Scientist: This site on bacterial 2-C-methyl-D-erythritol 4-phosphate cytidylyltransferase asks a binder to cover a hydrophobic patch while accommodating acidic side chains on one flank and basic ones on the other.

The target sequence is: MNTSVVIVCAGNSTRMGGVNKILLPLGERKVIGVTMQAFEKCESVAEIIIVCREADMPAIKEEAEKAGITKLKTCVTGGATRQESVINGIRQISKETELIAVHDGARPLVKPEHIEKVIKDAKVFGGATLGVPVKDTIKTVDDGLIADTPPRNKLYITQTPQIFKRSLYFEGIDFALEHGLDFTDDCQLVEAIGGKVAMTVGDYTNIKITTPEDIAIAEILLKQ

The starting minibinder, 63 residues long, is: MTFAQLVDLMDEHGPGYEDGSEPFEELFEAYLDLRRRSKLTRAQLRRRFRRFAKFFREYLRNR

Structure prediction before any mutation:
């Protein structure tokens, strides 16, 4: 089954010290190079689309070449919101695409076998997301006061990729264009239209790089 | 009709449909059938479909 991945690299939170964090060194590559390599290794992945700032496109294309990436279709600019950026990437997927994967560019340590597992689950259920069980007790809070303690054994931290059948994601877009929704991930979009989304368990090493300390952690995890 | 079937029809028509054109009206009737249990009015559904159709035309032009 043909999967197209949209890798999102365009938000303001992508900067560290005046440099886009996806262009910082990681191992023998750059963060985005390691990210692209994970998807390049997947037989089920047919194409990669990068959503980024225009200024970063030359560096990303150069990195793709150096990293041996053959599946990079194109780079496109992001929008004002994450949802707009994802939609800009979605416009580039081929007609033959059966599954749409959306992935954070700052998650370079995702494993090819976990990507393939999410793909298999998305085929069965319509949608699937990579994730891991929470380790800590979670509280809901209203006006500074604890309101509830959900059962921890039912709680997961979502990661990416988040993968959906193309028509299911397009149905989500139809809904979102009407309602102007502020969702934190693509799963919420599909949930809103009644779509099924499986939780596919990966591992805790699939971190999102958000701070300078996360680069050092990623270097250690990459050696494992 | 499923949403997937609507998408297939829109793929087949290509990007040349506009609001009020014969292809647009045919696709909109399919959309109405898909949304037959909706509480939205025909006018509300037409506005919703116009937005989705615009997205889809842009997709067809860029893919």
């Amino acid at each position: 089954m043909n999967t197209s991945v949209v890798i999102v690299c365009a938000g303001n939170s992508t900067r560290m010290g005046g440099v886009n964090k996806i262009l910082l060194p990681l191992g023998e590559r750059k963060v985005i190079g390691v990210t692209m390599q994970a998807f390049e290794k997947c037989e089920s992945v047919a194409e990669i689309i990068i959503v980024c700032r225009e200024a970063d496109m030359p560096a990303i294309k150069e990195e793709a070449e150096k990293a041996g990436i053959t599946k990079l279709k194109t780079c496109v600019t992001g929008g004002a919101t994450r949802q707009e950026s994802v939609i800009n990437g979605i416009r580039q997927i081929s007609k033959e695409t059966e599954l749409i994967a959306v992935h954070d560019g700052a998650r370079p340590l995702v494993k090819p076998e976990h990507i393939e597992k999410v793909i298999k689950d998305a085929k069965v259920f319509g949608g699937a997301t990579l994730g891991v069980p929470v380790k800590d007790t979670i509280k809901t809070v209203d006006d500074g006061l604890i309101a509830d303690t959900p059962p921890r054994n039912k709680l997961y931290i979502t990661q990416t990729p988040q993968i959906f059948k193309r028509s299911l994601y397009f149905e989500g877009i139809d809904f979102a264009l009407e309602h102007g929704l502020d969702f934190t991930d693509d799963c919420q979009l599909v949930e809103a239209i009644g779509g099924k989304v499986a939780m596919t368990v990966g591992d805790y090493t699939n971190i999102k790089i958000t701070t300078p300390e996360d680069i050092a952690i990623a270097e250690i995890l990459l050696k494992q | 009709m499923t949403f997937a079937q609507l998408v297939d029809l829109m793929d087949e028509h290509g990007p040349g449909y506009e609001d009020g054109s014969e292809p647009f009206e045919e696709l909109f009737e399919a959309y109405l059938d898909l949304r037959r249990r909706s509480k939205l009015t025909r006018a509300q559904l037409r506005r919703r479909f116009r937005r989705f159709a615009k997205f889809f035309r842009e997709y067809l032009r860029n893919r």

How do they meet?

Colleague: The structures and binding outcomes are all computed predictions, with no measured affinities behind them. Binder residues F3, V7, F52, F55, F56 and Y59 surround the target's F170. The binder's Y31, R35, R48 and R51 face the acidic flank of E171, D174 and E178, while its C-terminal end lies near target R91, K95 and R166. Each variant builds on, and is compared with, the best design so far, the incumbent.

Scientist: What does V7H/F55V do?

Colleague: It comes out far behind in the prediction, with no reliable bound arrangement. V7 touches target F170, and F55 spans target I87, R91, F170 and I173. A polar histidine and a much smaller valine probably cover this patch poorly, though their effects cannot be separated.

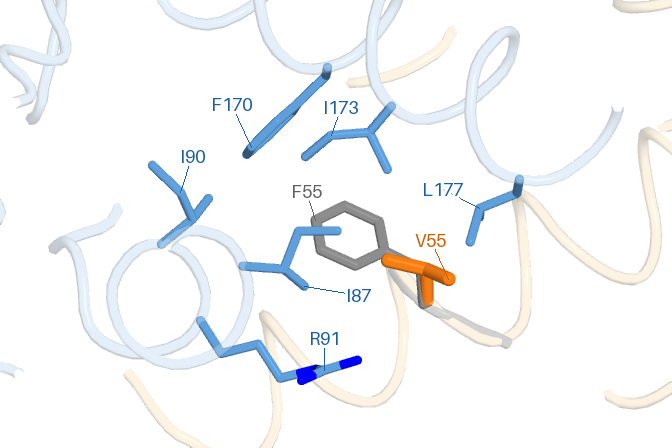
F55V is overlaid on the earlier design's pose, with the old side chain gray, the new one orange, and target residues including I87, F170 and I173 blue. Each close-up shows one of several predicted models, with close polar atoms joined by dashes; the text follows the consensus of the predictions, so the two can differ.

Scientist: And R63D, at the binder's last residue?

Colleague: Predicted affinity decreases sharply. R63 makes a backbone hydrogen bond with target R91 but sits near the positive K95 and R166. Aspartate gains a salt bridge to target K73 and a hydrogen bond to the K95 backbone, yet loses the R91 bond and approaches the negative E96. Those costs may outweigh the gains.

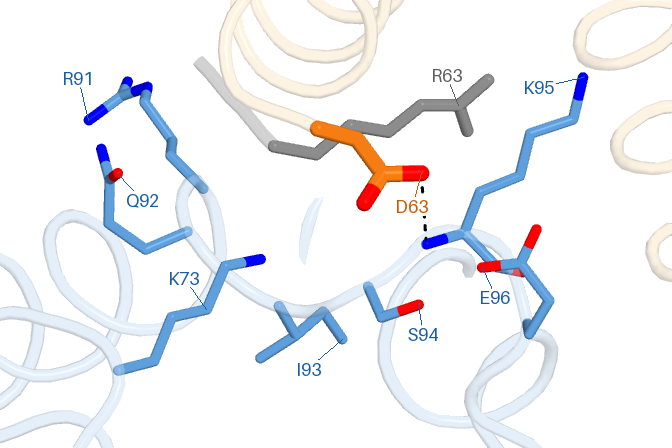
R63D is shown with target K73 and the stretch from R91 to E96.

Scientist: How does L34V/E58D fare?

Colleague: It is predicted to improve binding and becomes the incumbent. Position 34, in helix 2, makes no consistent target contact with either side chain. In helix 3, the shorter aspartate only grazes target R91, where glutamate forms a salt bridge. These contacts do not explain the gain, and neither mutation can take the credit alone.

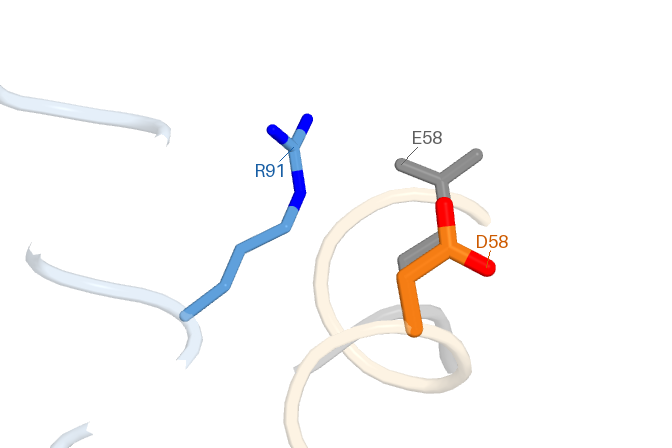
E58D is shown with target R91.

Scientist: With those carried forward, what about A4N/R51M?

Colleague: The modelled interface deteriorates badly. In helix 1, asparagine turns a marginal contact with target S167 into a hydrogen bond. Methionine rests against target L177, whereas the incumbent's R51 only brushes L177 and E178. Binder R35 also loses its salt bridge to E171. Removing positive charge near the acidic flank may hurt, but either mutation could be responsible.

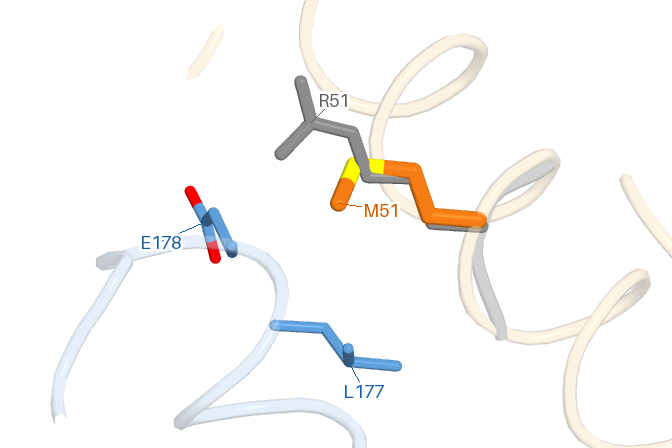
R51M appears with target L177 and E178.

Scientist: What happens with F3H?

Colleague: Predicted affinity decreases. From helix 1, phenylalanine lies against target F170, E171 and D174. Histidine keeps the latter two and hydrogen-bonds to D174, but loses F170, while binder R35 loses its salt bridges. The new polar bond apparently cannot repay those losses.

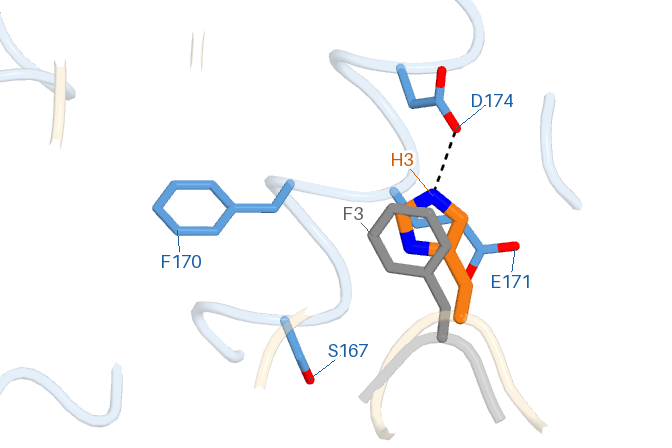
F3H is shown with target S167, F170, E171 and D174.

Scientist: And F3I/R35L?

Colleague: This variant falls far behind in the prediction and cannot be placed on the target with confidence. It removes both a ring that meets target F170 and the helix 2 charge that pairs with E171 and D174. Weakening the hydrophobic centre and its polar rim together may be too much.

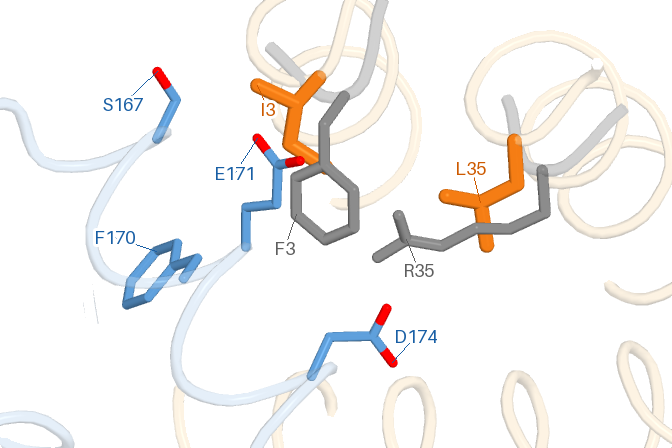
F3I/R35L is drawn with target S167, F170, E171 and D174.

Scientist: What does Y59T do in helix 3?

Colleague: It is predicted to impair binding severely. Tyrosine contacts target R91, I93 and F170 and hydrogen-bonds to R166 and the S94 backbone. Threonine retains only R91. New contacts elsewhere, including a salt bridge from binder D58 to R91, seem unable to replace a ring that offers both hydrophobic surface and a far-reaching hydroxyl.

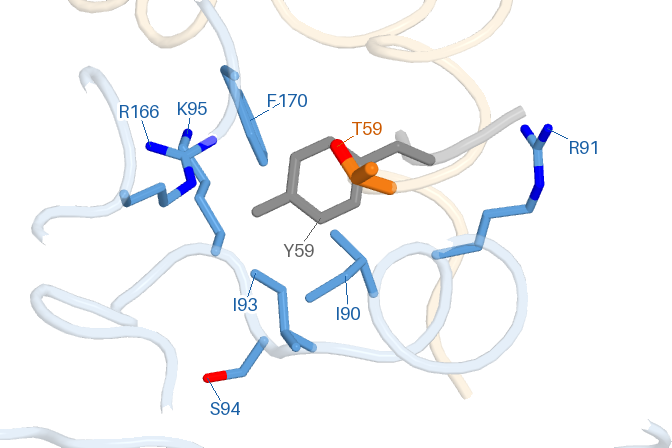
Y59T appears with target residues including R91, I93, S94, R166 and F170.

Scientist: How about D11E/R35Y?

Colleague: Predicted affinity is essentially unchanged, so the incumbent stays. Either acid at position 11 in helix 1 pairs with target R166. Tyrosine replaces R35's salt bridges to target E171 and D174 with a hydrogen bond to D174. Those bridges look replaceable, unless the two mutations offset each other.

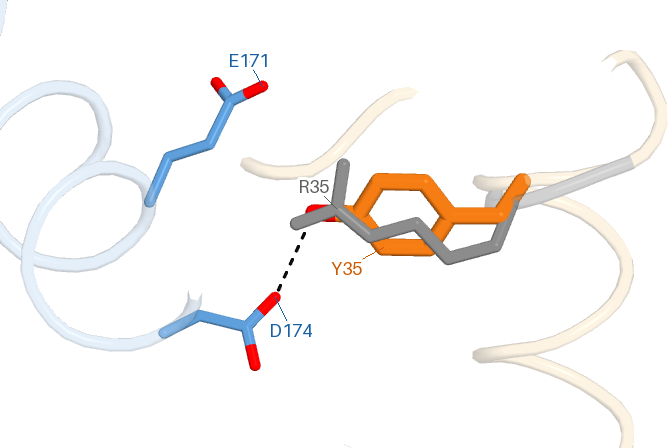
R35Y is shown with target E171 and D174.

Scientist: What comes of R63Q?

Colleague: The modelled interface improves, making this the new incumbent. Glutamine removes the positive charge near target K95 and R166, lies against S94 and K95, and hydrogen-bonds to the I93 and K95 backbone. Binder Y59 and N62 also gain bonds to the target backbone. A neutral amide plausibly suits this loop because it can donate and accept hydrogen bonds without repelling its charged neighbours.

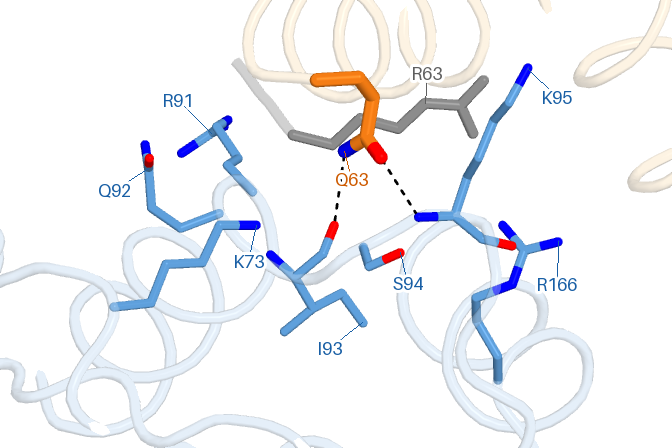
R63Q is drawn with target residues including I93, S94, K95 and R166.

Scientist: From there, what does Y31F/F52R do?

Colleague: Predicted affinity decreases steeply, and no dependable binding geometry emerges. Y31F removes the helix 2 hydroxyl that bonds to target D174. F52R puts a charge where a helix 3 ring meets target F170 and D174. Either the lost bond or the cost of burying arginine could contribute.

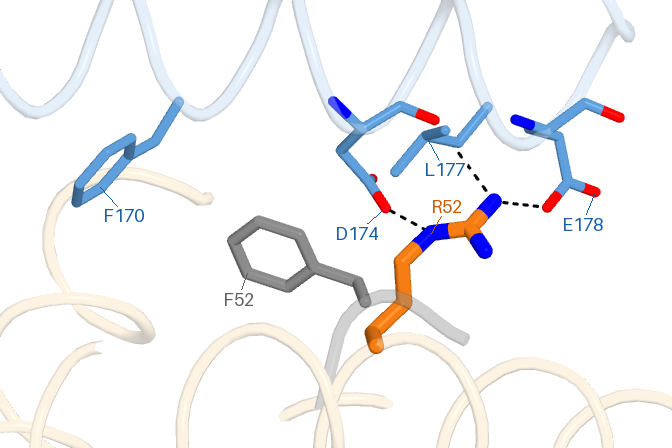
F52R appears with target F170, D174, L177 and E178.

Scientist: And Q63D?

Colleague: It comes out behind in the prediction. Aspartate keeps glutamine's contacts with target K95 but loses those with I93 and S94. Binder Y59 also loses its bond to the I93 backbone, although L60 now touches K95. Unlike an amide, a carboxylate cannot donate a hydrogen bond to a backbone carbonyl, which may explain the difference.

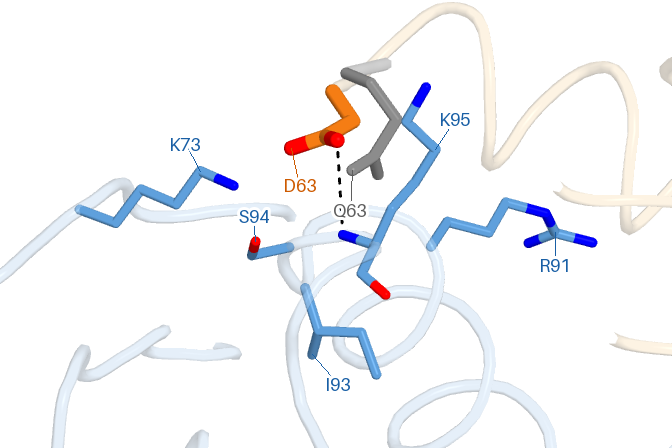
Q63D is shown with target K73, R91, I93, S94 and K95.

Scientist: What about V7H/F52R?

Colleague: The pair is predicted to impair binding greatly, leaving the binder's placement uncertain. In the incumbent, V7 touches target S167 and F170, and F52 also lies against F170. Polar replacements probably suit that ring poorly, but neither mutation appears alone, so their shares are unknown.

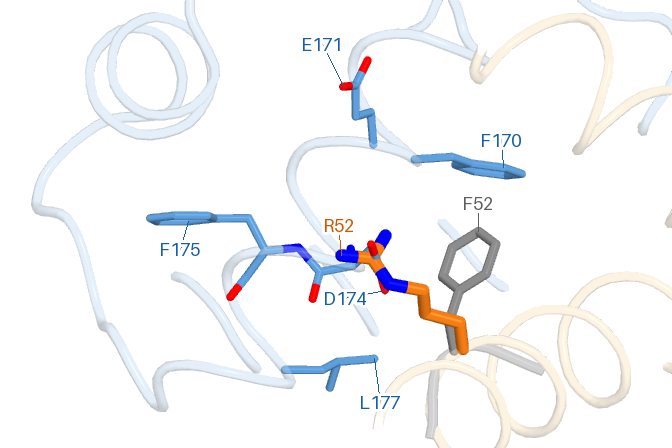
F52R is overlaid on the earlier design's pose, with target F170, E171, D174, F175 and L177.

Scientist: How does Y31G fare?

Colleague: The modelled interface deteriorates greatly. Tyrosine rests on target D174 and hydrogen-bonds to it, whereas glycine makes no lasting contact. Binder R35 also loses its bridge to E171. Besides leaving a gap, flexible glycine may destabilize helix 2.

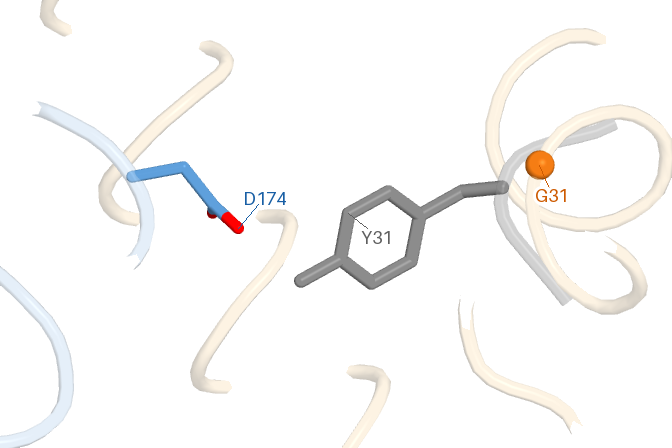
Y31G is drawn with target D174.

Scientist: What happens with R35Y/R51K?

Colleague: Predicted affinity increases, and both mutations join the incumbent. Tyrosine again trades R35's salt bridges for a hydrogen bond to target D174. Lysine keeps the bridge to target E178 that R51 makes in this background and adds contact with L177, while binder Y59 loses its bond to R166. Since D11E/R35Y changes little, lysine's fit is a plausible contributor, but no variant isolates it.

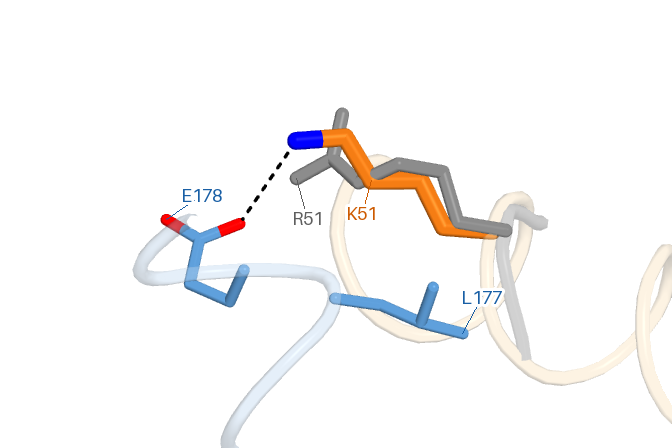
R51K appears with target L177 and E178.

Scientist: And F3I/Y31H?

Colleague: It finishes behind the incumbent in the prediction. Isoleucine keeps F3's contact with target E171 but loses F170 and D174. Histidine preserves Y31's hydrogen bond to D174 without its packing. Binder R47 and R48 gain contacts along the acidic flank, apparently too little to make up for the smaller side chains.

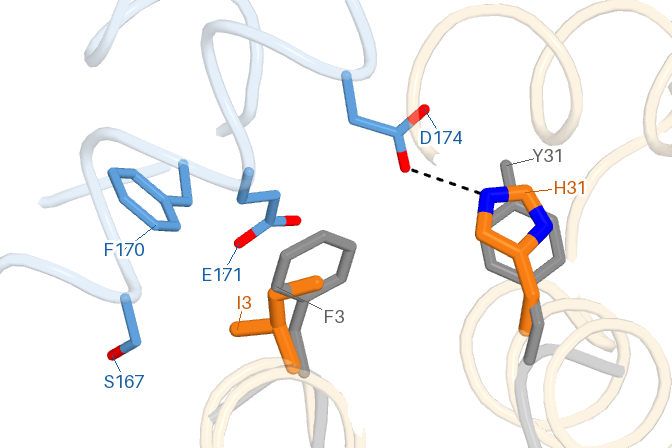
F3I/Y31H is shown with target S167, F170, E171 and D174.

Scientist: Which design ranks highest overall?

Colleague: The one carrying L34V/R35Y/R51K/E58D/R63Q, which comes out far ahead of the start in the prediction and has a confidently modelled interface.

Its sequence is: MTFAQLVDLMDEHGPGYEDGSEPFEELFEAYLDVYRRSKLTRAQLRRRFRKFAKFFRDYLRNQ

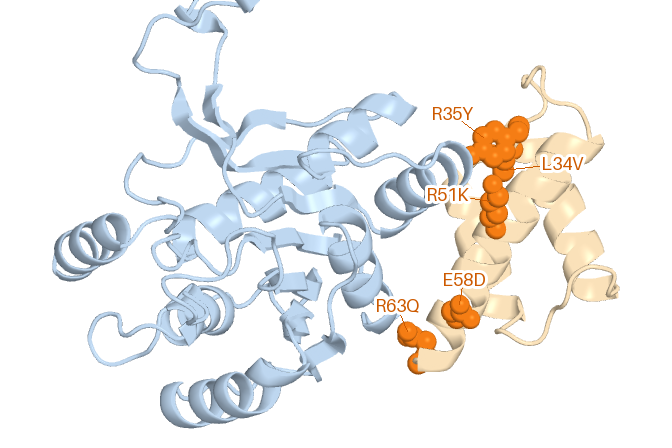
The final complex has the target in pale blue and the binder in pale orange, with side chains that differ from the start as orange spheres.

Scientist: So what does this target want from a binder?

Colleague: The predictions favor a largely aromatic enclosure for target F170, built from binder F3, V7, F52, F55, F56 and Y59. On the acidic flank, they favor tyrosines at 31 and 35 bonding to target D174, with R48 and K51 supplying positive partners for D174 and E178. On the other flank, an acid at 11 pairs with target R166, while Y59 and a neutral glutamine at 63 engage the backbone of the target's I93 to K95 loop.

They disfavor shrinking Y31 to glycine or Y59 to threonine, placing aspartate at 63, and putting smaller or more polar side chains around target F170, although much of that last evidence comes from paired mutations. In these models, an extra salt bridge at the rim does not make up for lost aromatic packing.